Refining a minibinder against the Sin1 PH domain

The target is the SIN1-type PH domain of Sin1, a subunit of target of rapamycin complex 2 from Schizosaccharomyces pombe.

Target sequence: TYQEFLVWKRQPVSFMGRHERLLAIDGEYVHIMPSESKNIFETPKTSSIHAGSIILCKQSKKSPCNFKMIVSKNRETKRYDFEVLSALEAAIIVSRIRALMN

Starting minibinder: MTLEARQLEIARVVADIVAEGRDRVIASRGNRELSVRFVQEARERLGIRSEESPFVHYVVRALFRRVLAEDERRRGRGRRRR

The two are predicted to dock like this:
């Protein structure tokens, strides 16, 4: 049930580009991980998001290779905008995350 | 158990998995499909701890790089002899 996807995290303004990340789903959490780590004993800086804190996950109709995820934690909201290699992969990710949300 | 002790336990389990699958690591060139399978195998052997998945992932990738580098050195030495 562990799954990993190559994603690019989009920035709020286009000139800032996009950042390559690994999105992993392990049955309780969505982990957003740096694509590389230099030292196996160094804990990588990851965002580990419990499925219960995700309030929206949706594939874009206009740009089907894109999806967004909105997380609410500690009375704050955070929006993630991701791009993936194909519309099919975006749909798979959204479907699995929505299944975890219940 | 301390964090360091748990990380060593994870590293040992992953090393066993990679050693068992060394030929497949080489044949696949360490692709993502295989690394995901090895992460899942490690998770099953160690029990499910969600916060540990990123660390397991990086250990798997590091050991893949070691295997591939060792194989490349062997192949380079063999080609030089010919």
């Amino acid at each position: 049930t562990y799954q990993e996807f190559l994603v690019w995290k989009r920035q709020p303004v286009s000139f800032m580009g996009r950042h390559e990340r690994l999105l992993a789903i392990d049955g309780e959490y969505v982990h957003i991980m740096p694509s590389e780590s230099k030292n196996i004993f160094e804990t990588p800086k990851t965002s580990s998001i419990h499925a219960g804190s995700i309030i929206l996950c949706k594939q874009s109709k206009k740009s089907p290779c894109n999806f967004k995820m909105i997380v609410s934690k500690n009375r704050e909201t955070k929006r993630y905008d991701f791009e993936v290699l194909s519309a099919l992969e975006a749909a798979i990710i959204v479907s699995r995350i929505r299944a975890l949300m219940n | 158990m301390t964090l360091e002790a748990r990380q060593l336990e994870i590293a040992r389990v992953v090393a066993d998995i990679v050693a068992e699958g060394r030929d497949r690591v080489i044949a696949s060139r360490g692709n993502r499909e295989l690394s995901v399978r090895f992460v899942q195998e490690a998770r099953e052997r160690l029990g499910i701890r969600s916060e540990e998945s990123p660390f397991v992932h990086y250990v798997v990738r590091a050991l893949f790089r070691r295997v591939l580098a060792e194989d490349e050195r062997r192949r380079g030495r063999g080609r030089r002899r010919r």

Nothing here was measured; all structures and outcomes are computed predictions.

Round 1 makes the swaps A5E, S53A and V56T in the starting binder, which serves as the template until a better design replaces it. The set is predicted to be strongly deleterious. Binder S53, on helix 3, normally rests against target Y2 and hydrogen bonds to target D26, whereas A5 and V56 have no lasting contacts. Alanine lacks the hydroxyl for that bond, which may be why the variant has no reliable placement on the target.

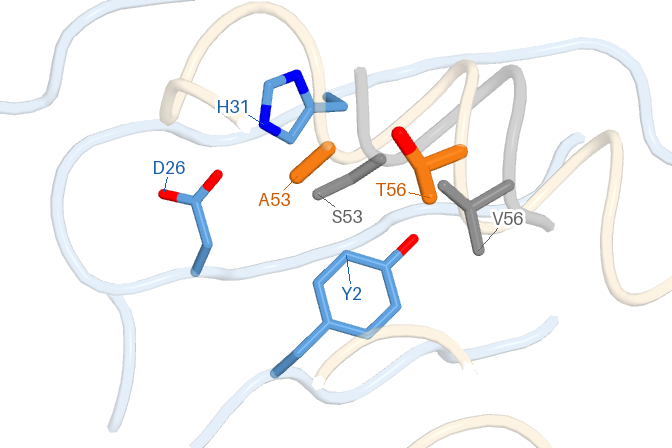
S53A and V56T near target Y2, D26 and H31, with old side chains in gray, new ones in orange and target residues in blue. Dashes in these pictures mark polar contacts in a single prediction; some don't hold up in repeat predictions, and the text doesn't count them.

Round 2 combines S35A, H57V and Y58S and is predicted to be neutral, so the template stays. Valine at 57 still touches target M33 but gives up histidine's hydrogen bond to E4 and contact with L22. Serine at 58 loses target M33 and P34, keeps P44 and hydrogen bonds to S37. Position 35 remains outside the interface. New packing elsewhere, such as binder F55 against target F41, may offset the losses.

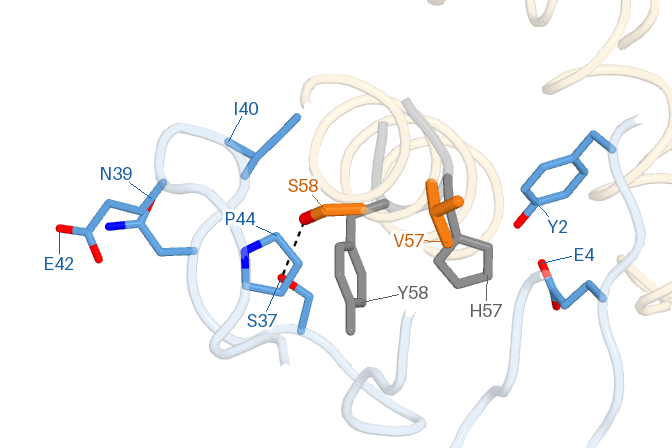
Y58S and H57V, with target residues including E4, S37 and P44.

In round 3, S35A with R43K is predicted to be severely damaging. The template's R43, on helix 2, lies against target Y2 and D26, while the variant cannot be positioned with confidence. Lysine keeps the positive charge and S35 has no steady partner, so the contacts do not explain so large a drop.

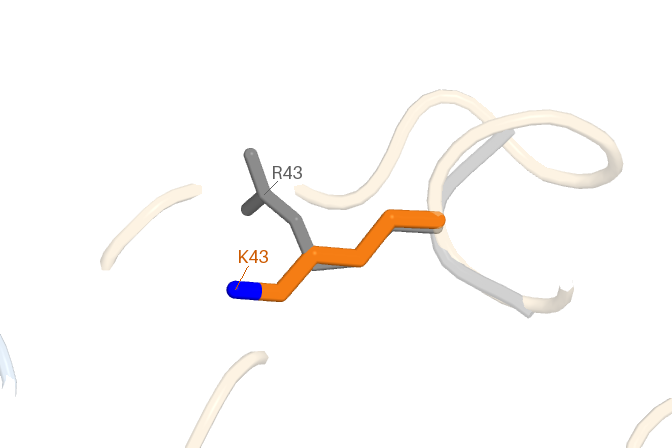
R43K, with the old binder overlaid on the new pose and no target residue near enough to draw.

Round 4 tries Q40N, R43K and L46K, a combination predicted to be highly beneficial. The shorter amide of N40 preserves both the packing against target Y2 and the hydrogen bond to its backbone. K43 forms a salt bridge with target D26, where arginine only packed, and K46, like the leucine before it, stays off the target. Binder S53 also gains a hydrogen bond to target H31. The charge pair is a plausible contributor, but R43K fared badly in round 3, so any benefit seems to depend on the accompanying swaps. All three enter the template.

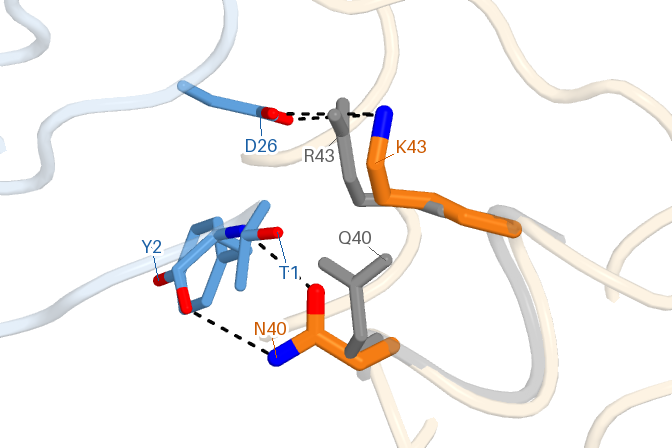
R43K and Q40N beside target T1, Y2 and D26.

L8R and K43R, in round 5, are predicted to be strongly deleterious. No dependable complex emerges. Binder L8, on helix 1, has no stable contact, so suspicion falls on replacing the lysine that pairs with target D26, although a new charge at position 8 could also disturb the binder itself.

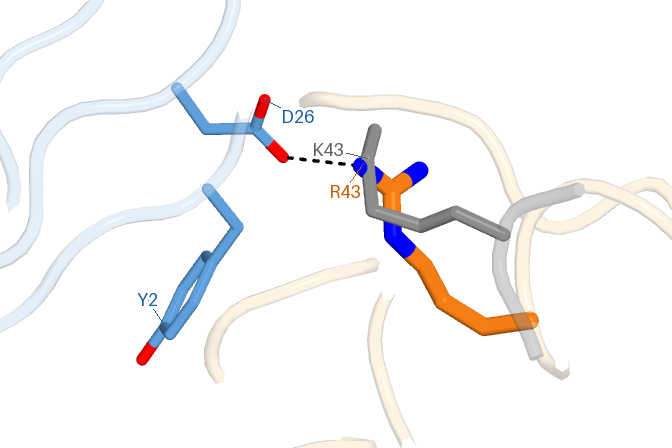
K43R beside target Y2 and D26.

Round 6 pairs A15E with R79P and is predicted to be very damaging. Neither original residue holds on to the target, so the contacts cannot say why the binding mode becomes uncertain. An effect on the fold is possible, since proline tends to break helices and glutamate needs more room than alanine.

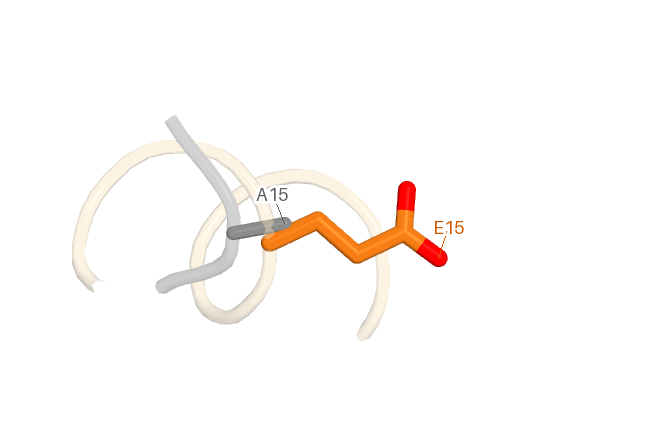
A15E, with no target residue close enough to show.

For round 7 the swaps are Q7I, S53W and Y58L, and their effect is predicted to be severely deleterious. In the template, S53 hydrogen bonds to target D26 and H31, while Y58 lies across target M33, S37 and P44 and bonds to the backbone of P34. Q7 has no regular partner. The variant finds no convincing fit, perhaps because tryptophan crowds a small polar site and leucine cannot supply tyrosine's hydrogen bond.

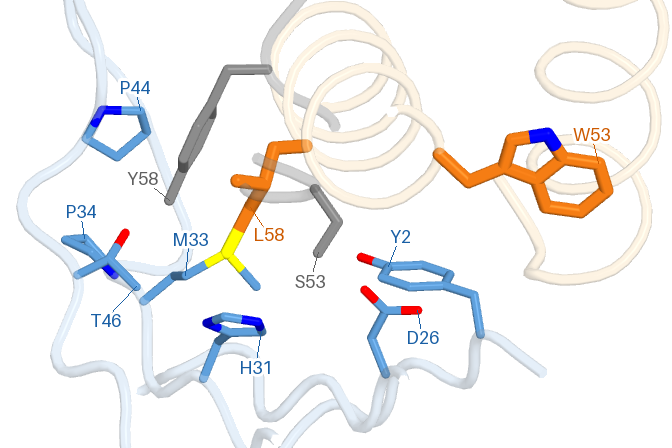
Y58L and S53W among target residues including D26, H31, M33, P34 and P44.

Round 8 introduces Q7V and S50R, which are predicted to be highly damaging. Binder S50 sits against target D26 and uses its own backbone to hydrogen bond to target H31. With the swaps, the binder docks differently: R50 reaches target H31, M33 and T46, and V7 meets target I40. New contacts need not mean progress when they replace the arrangement that supported the old ones.

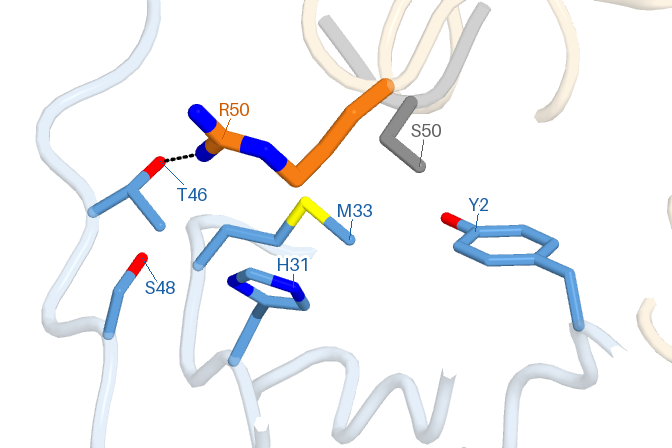
S50R near target H31, M33 and T46, with the old binder overlaid on the new pose.

The round 9 set, V39M, Y58W and V59Y, is predicted to be strongly deleterious. Methionine at 39 touches target Y2 as valine did, and position 59 stays out of contact. Tryptophan at 58 covers target P34, E36, S37 and P44 but loses the hydrogen bond to the P34 backbone. The bonds from binder S53 to target H31 and from binder H57 to target E4 also disappear, suggesting that the added bulk shifts helix 3.

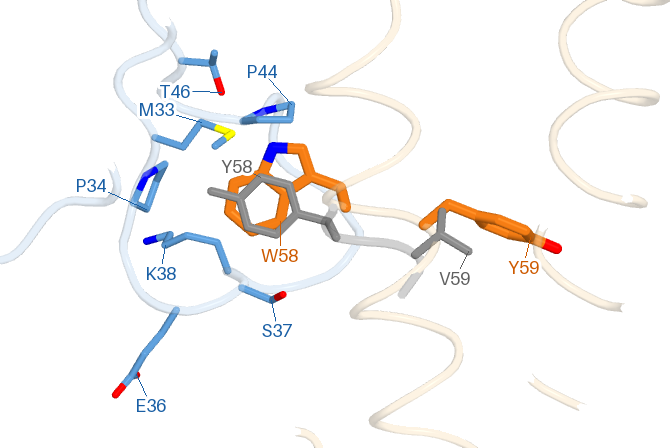
Y58W and V59Y, with target residues including P34, E36, S37 and P44.

Round 10 joins N40V to Y58W, and the pair is predicted to be severely damaging. Both original side chains hydrogen bond to the target backbone, N40 at Y2 and Y58 at P34. Valine's side chain cannot make such a bond, and tryptophan did not in round 9. Losing an anchor on each of two helices may be why the binder has no trustworthy position.

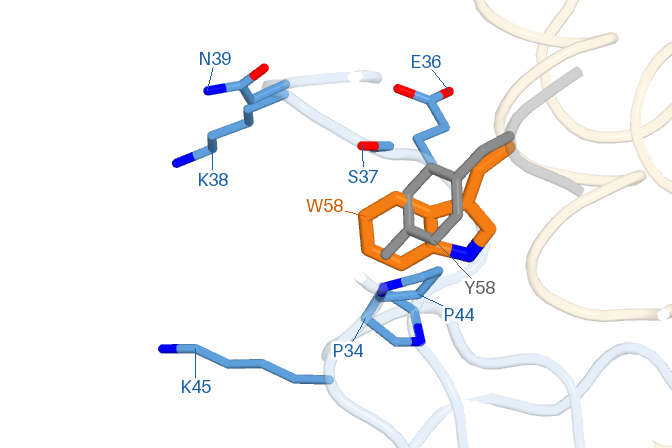
Y58W near target P34, S37 and P44, with the old binder superimposed on the new pose.

With F55Y and V56T, round 11 is predicted to be advantageous, and both swaps are carried forward. Either ring at 55 only grazes target T43, and neither residue at 56 makes a lasting contact. Each swap adds a hydroxyl while roughly preserving shape, but the contacts do not account for the gain.

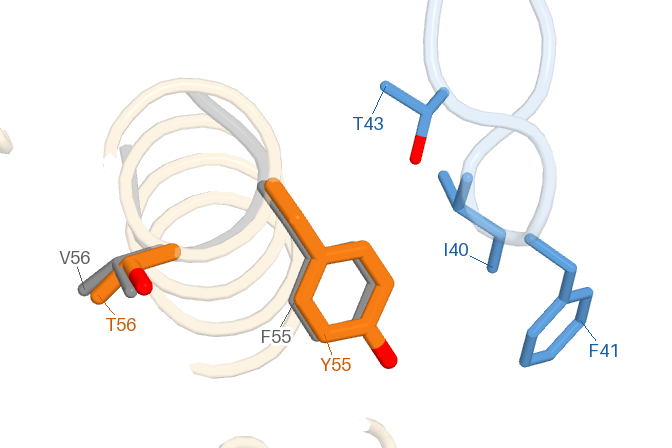
F55Y and V56T, with target I40, F41 and T43.

Round 12 brings A5E, Q7R and H57A and is predicted to be slightly beneficial. R7 gives helix 1 a hydrogen bond to target T43, while E5 makes no steady contact. Alanine at 57 surrenders histidine's bond to target E4 and its packing against L22 and M33. Elsewhere, binder E51 gains a hydrogen bond to target Y29, and binder Y58 trades its bond to the backbone of target P34 for one at N39. The small gain probably reflects a balance of these changes, and all three swaps join the template. With A5E and V56T both accepted, S53A becomes the likeliest cause of the round 1 result.

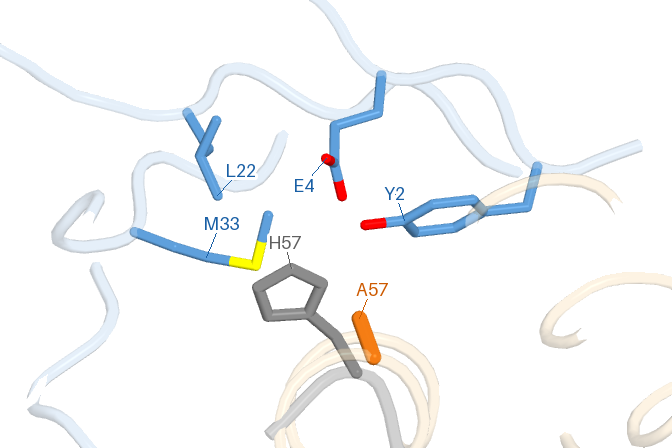
H57A near target Y2, E4, L22 and M33.

In round 13, V39L, S53I and Y55T are predicted to be strongly damaging. Leucine at 39 maintains contact with target Y2, and position 55 remains marginal. Isoleucine at 53 presses against target Y2, D26 and H31 but cannot hydrogen bond to D26, and binder E51 loses its bond to target Y29. Putting a hydrocarbon beside a carboxylate may cost more than binder R7 recovers through new contacts with target F41 and E42.

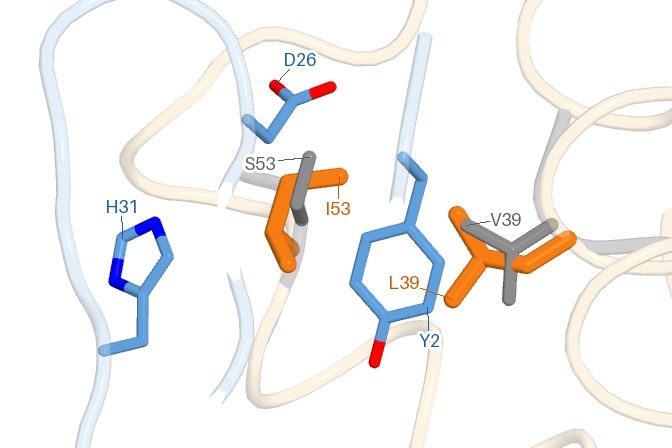
S53I and V39L beside target Y2, D26 and H31.

Round 14 makes the swaps N40Q, K43R and S53T, predicted together to be highly deleterious. The main interactions survive: Q40 bonds to the backbone of target Y2, R43 forms a salt bridge with target D26, and T53 keeps the hydrogen bond to D26. Binder S50, however, loses its packing and backbone bond at D26 and forms different bonds to target D26 and E28. Each new side chain is a little larger, so fit may matter here as much as the type of bond.

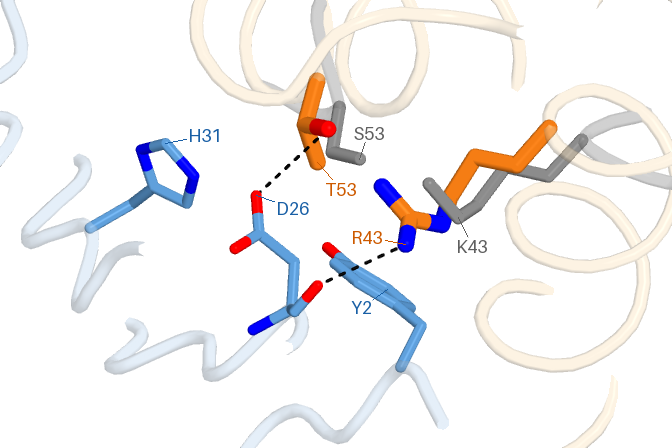
S53T and K43R around target Y2, D26 and H31.

K43R, S53A and Y58S make up round 15, which is predicted to be very damaging. In the template, K43 and S53 both engage target D26, and Y58 hydrogen bonds to the target backbone at N39, I40 and E42. The variant has no well-defined docking. Y58S was tolerated in the round 2 combination, which points toward the swaps facing D26, though tyrosine may matter more in this template.

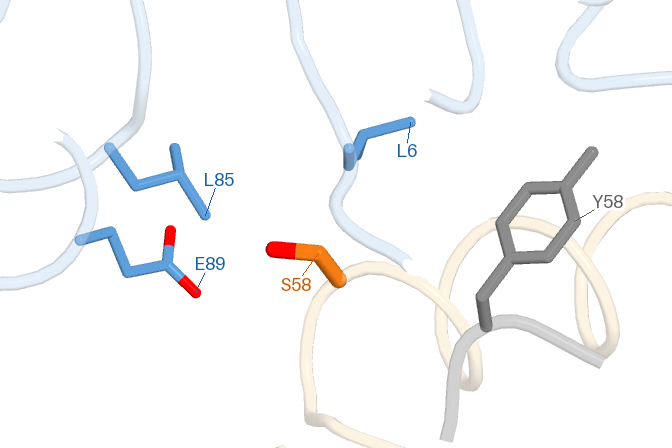
Y58S with target L6, L85 and E89, the old binder being overlaid on the new pose.

Round 16 tests V36A with K43R, and the result is predicted to be strongly deleterious. Valine at 36 spans target Y2 and E4, whereas alanine reaches only Y2. Arginine at 43 retains the salt bridge to target D26 but loses lysine's contact with Y2, and binder R32 no longer rests on target E4. Thinner packing along helix 2 is a reasonable explanation, though neither swap is isolated.

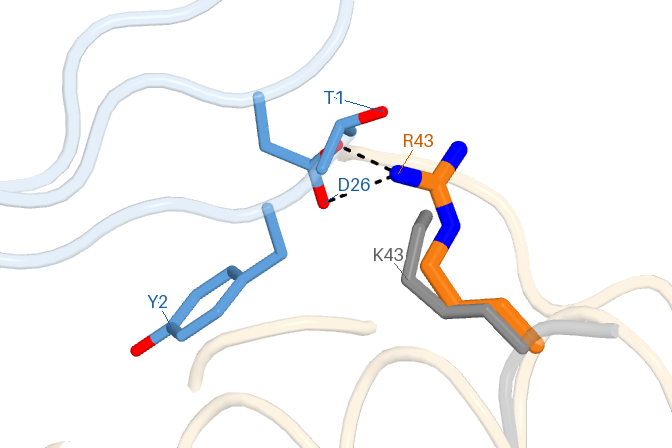
K43R next to target T1, Y2 and D26.

The swaps of round 17, E51L, Y58L and R61M, are predicted to be severely damaging. They remove the groups through which binder E51 hydrogen bonds to target Y29, binder Y58 bonds to the target's loop backbone and binder R61 forms a salt bridge with target E4. No credible complex remains, presumably because nonpolar side chains cannot replace these polar links along helix 3.

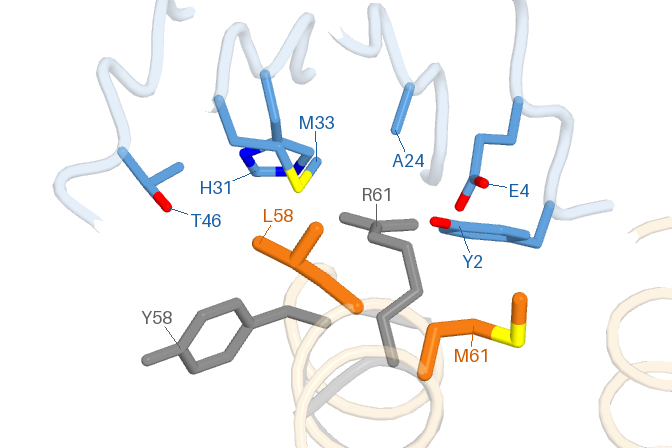
Y58L and R61M near target Y2, E4, H31 and M33, with the old binder superimposed on the new pose.

Round 18 combines N40I, Y58V and R65W and is predicted to be highly deleterious. Binder R65 only brushes target I40, but N40 and Y58 both hydrogen bond to the target backbone, which the new aliphatic side chains cannot do. As in round 10, changing these two positions together goes with an uncertain placement of the binder.

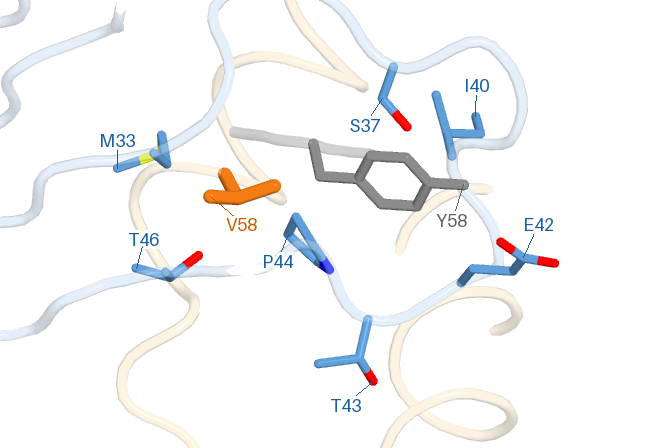
Y58V, with target residues including S37, I40, E42 and P44.

In round 19, R7Y and S53V are predicted to be strongly damaging. Tyrosine at 7 leans on target F41 in place of arginine's hydrogen bond to T43. Valine at 53 touches target Y2 and D26 without serine's hydrogen bond, and binder E51 loses hold of target Y29. Added packing again appears to be a poor exchange for polar contacts.

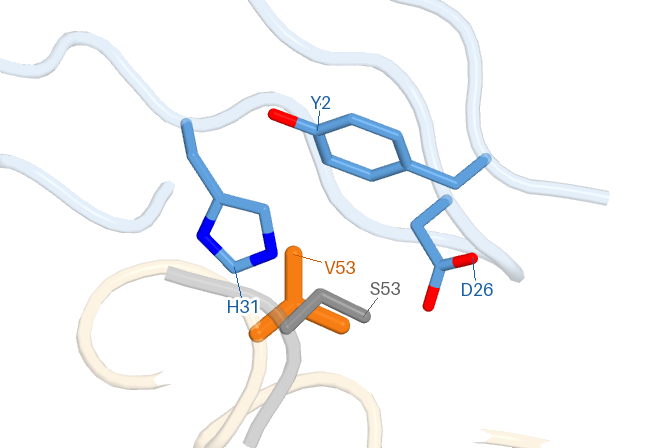
S53V beside target Y2, D26 and H31.

The best design overall is the template from round 12. It carries A5E, Q7R, Q40N, R43K, L46K, F55Y, V56T and H57A, a set predicted to be highly advantageous relative to the start, and its interface is modelled with confidence.

Final minibinder: MTLEERRLEIARVVADIVAEGRDRVIASRGNRELSVRFVNEAKERKGIRSEESPYTAYVVRALFRRVLAEDERRRGRGRRRR

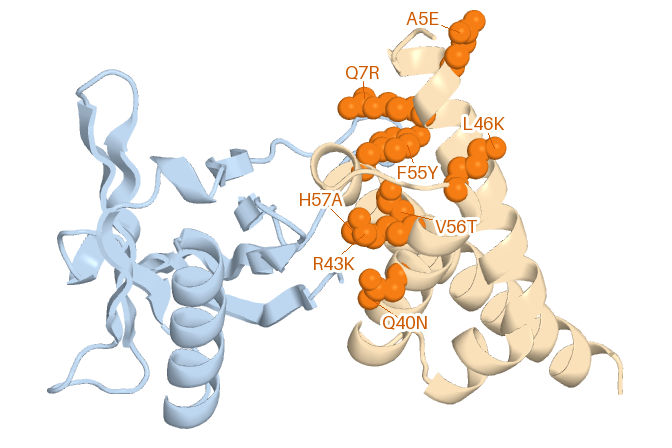
The whole final complex, with the target in pale blue, the binder in pale orange and side chains that differ from the start as orange spheres.

The predictions favor a binder that fits closely around target Y2 and D26. On helix 2, that means valines at 36 and 39 against Y2, asparagine at 40 bonding to its backbone, and lysine at 43 pairing with D26, with the lysine favored only in designs that also carry N40 and K46. On helix 3, it means small, polar serines at 50 and 53. Around this core, binder P54 rests on target H31, M33 and T46, binder E51 bonds to target Y29, and binder R32 and R61 meet target E4. The target loop from S37 to P44 is best served by tyrosine at binder position 58, with arginine at 7 reaching it from helix 1. Histidine at 57 appears dispensable.

The predictions disfavor replacing binder S53, even with threonine, returning to arginine at 43, putting arginine at 50, and placing hydrophobic side chains at 40, 51 or 61. Leucine, valine and tryptophan at 58 likewise appear only in much poorer designs. Because every swap came with others, these preferences are inferred from combinations, but together they favor compact polar side chains near target D26 and preserved hydrogen bonds to the target backbone over extra hydrophobic bulk.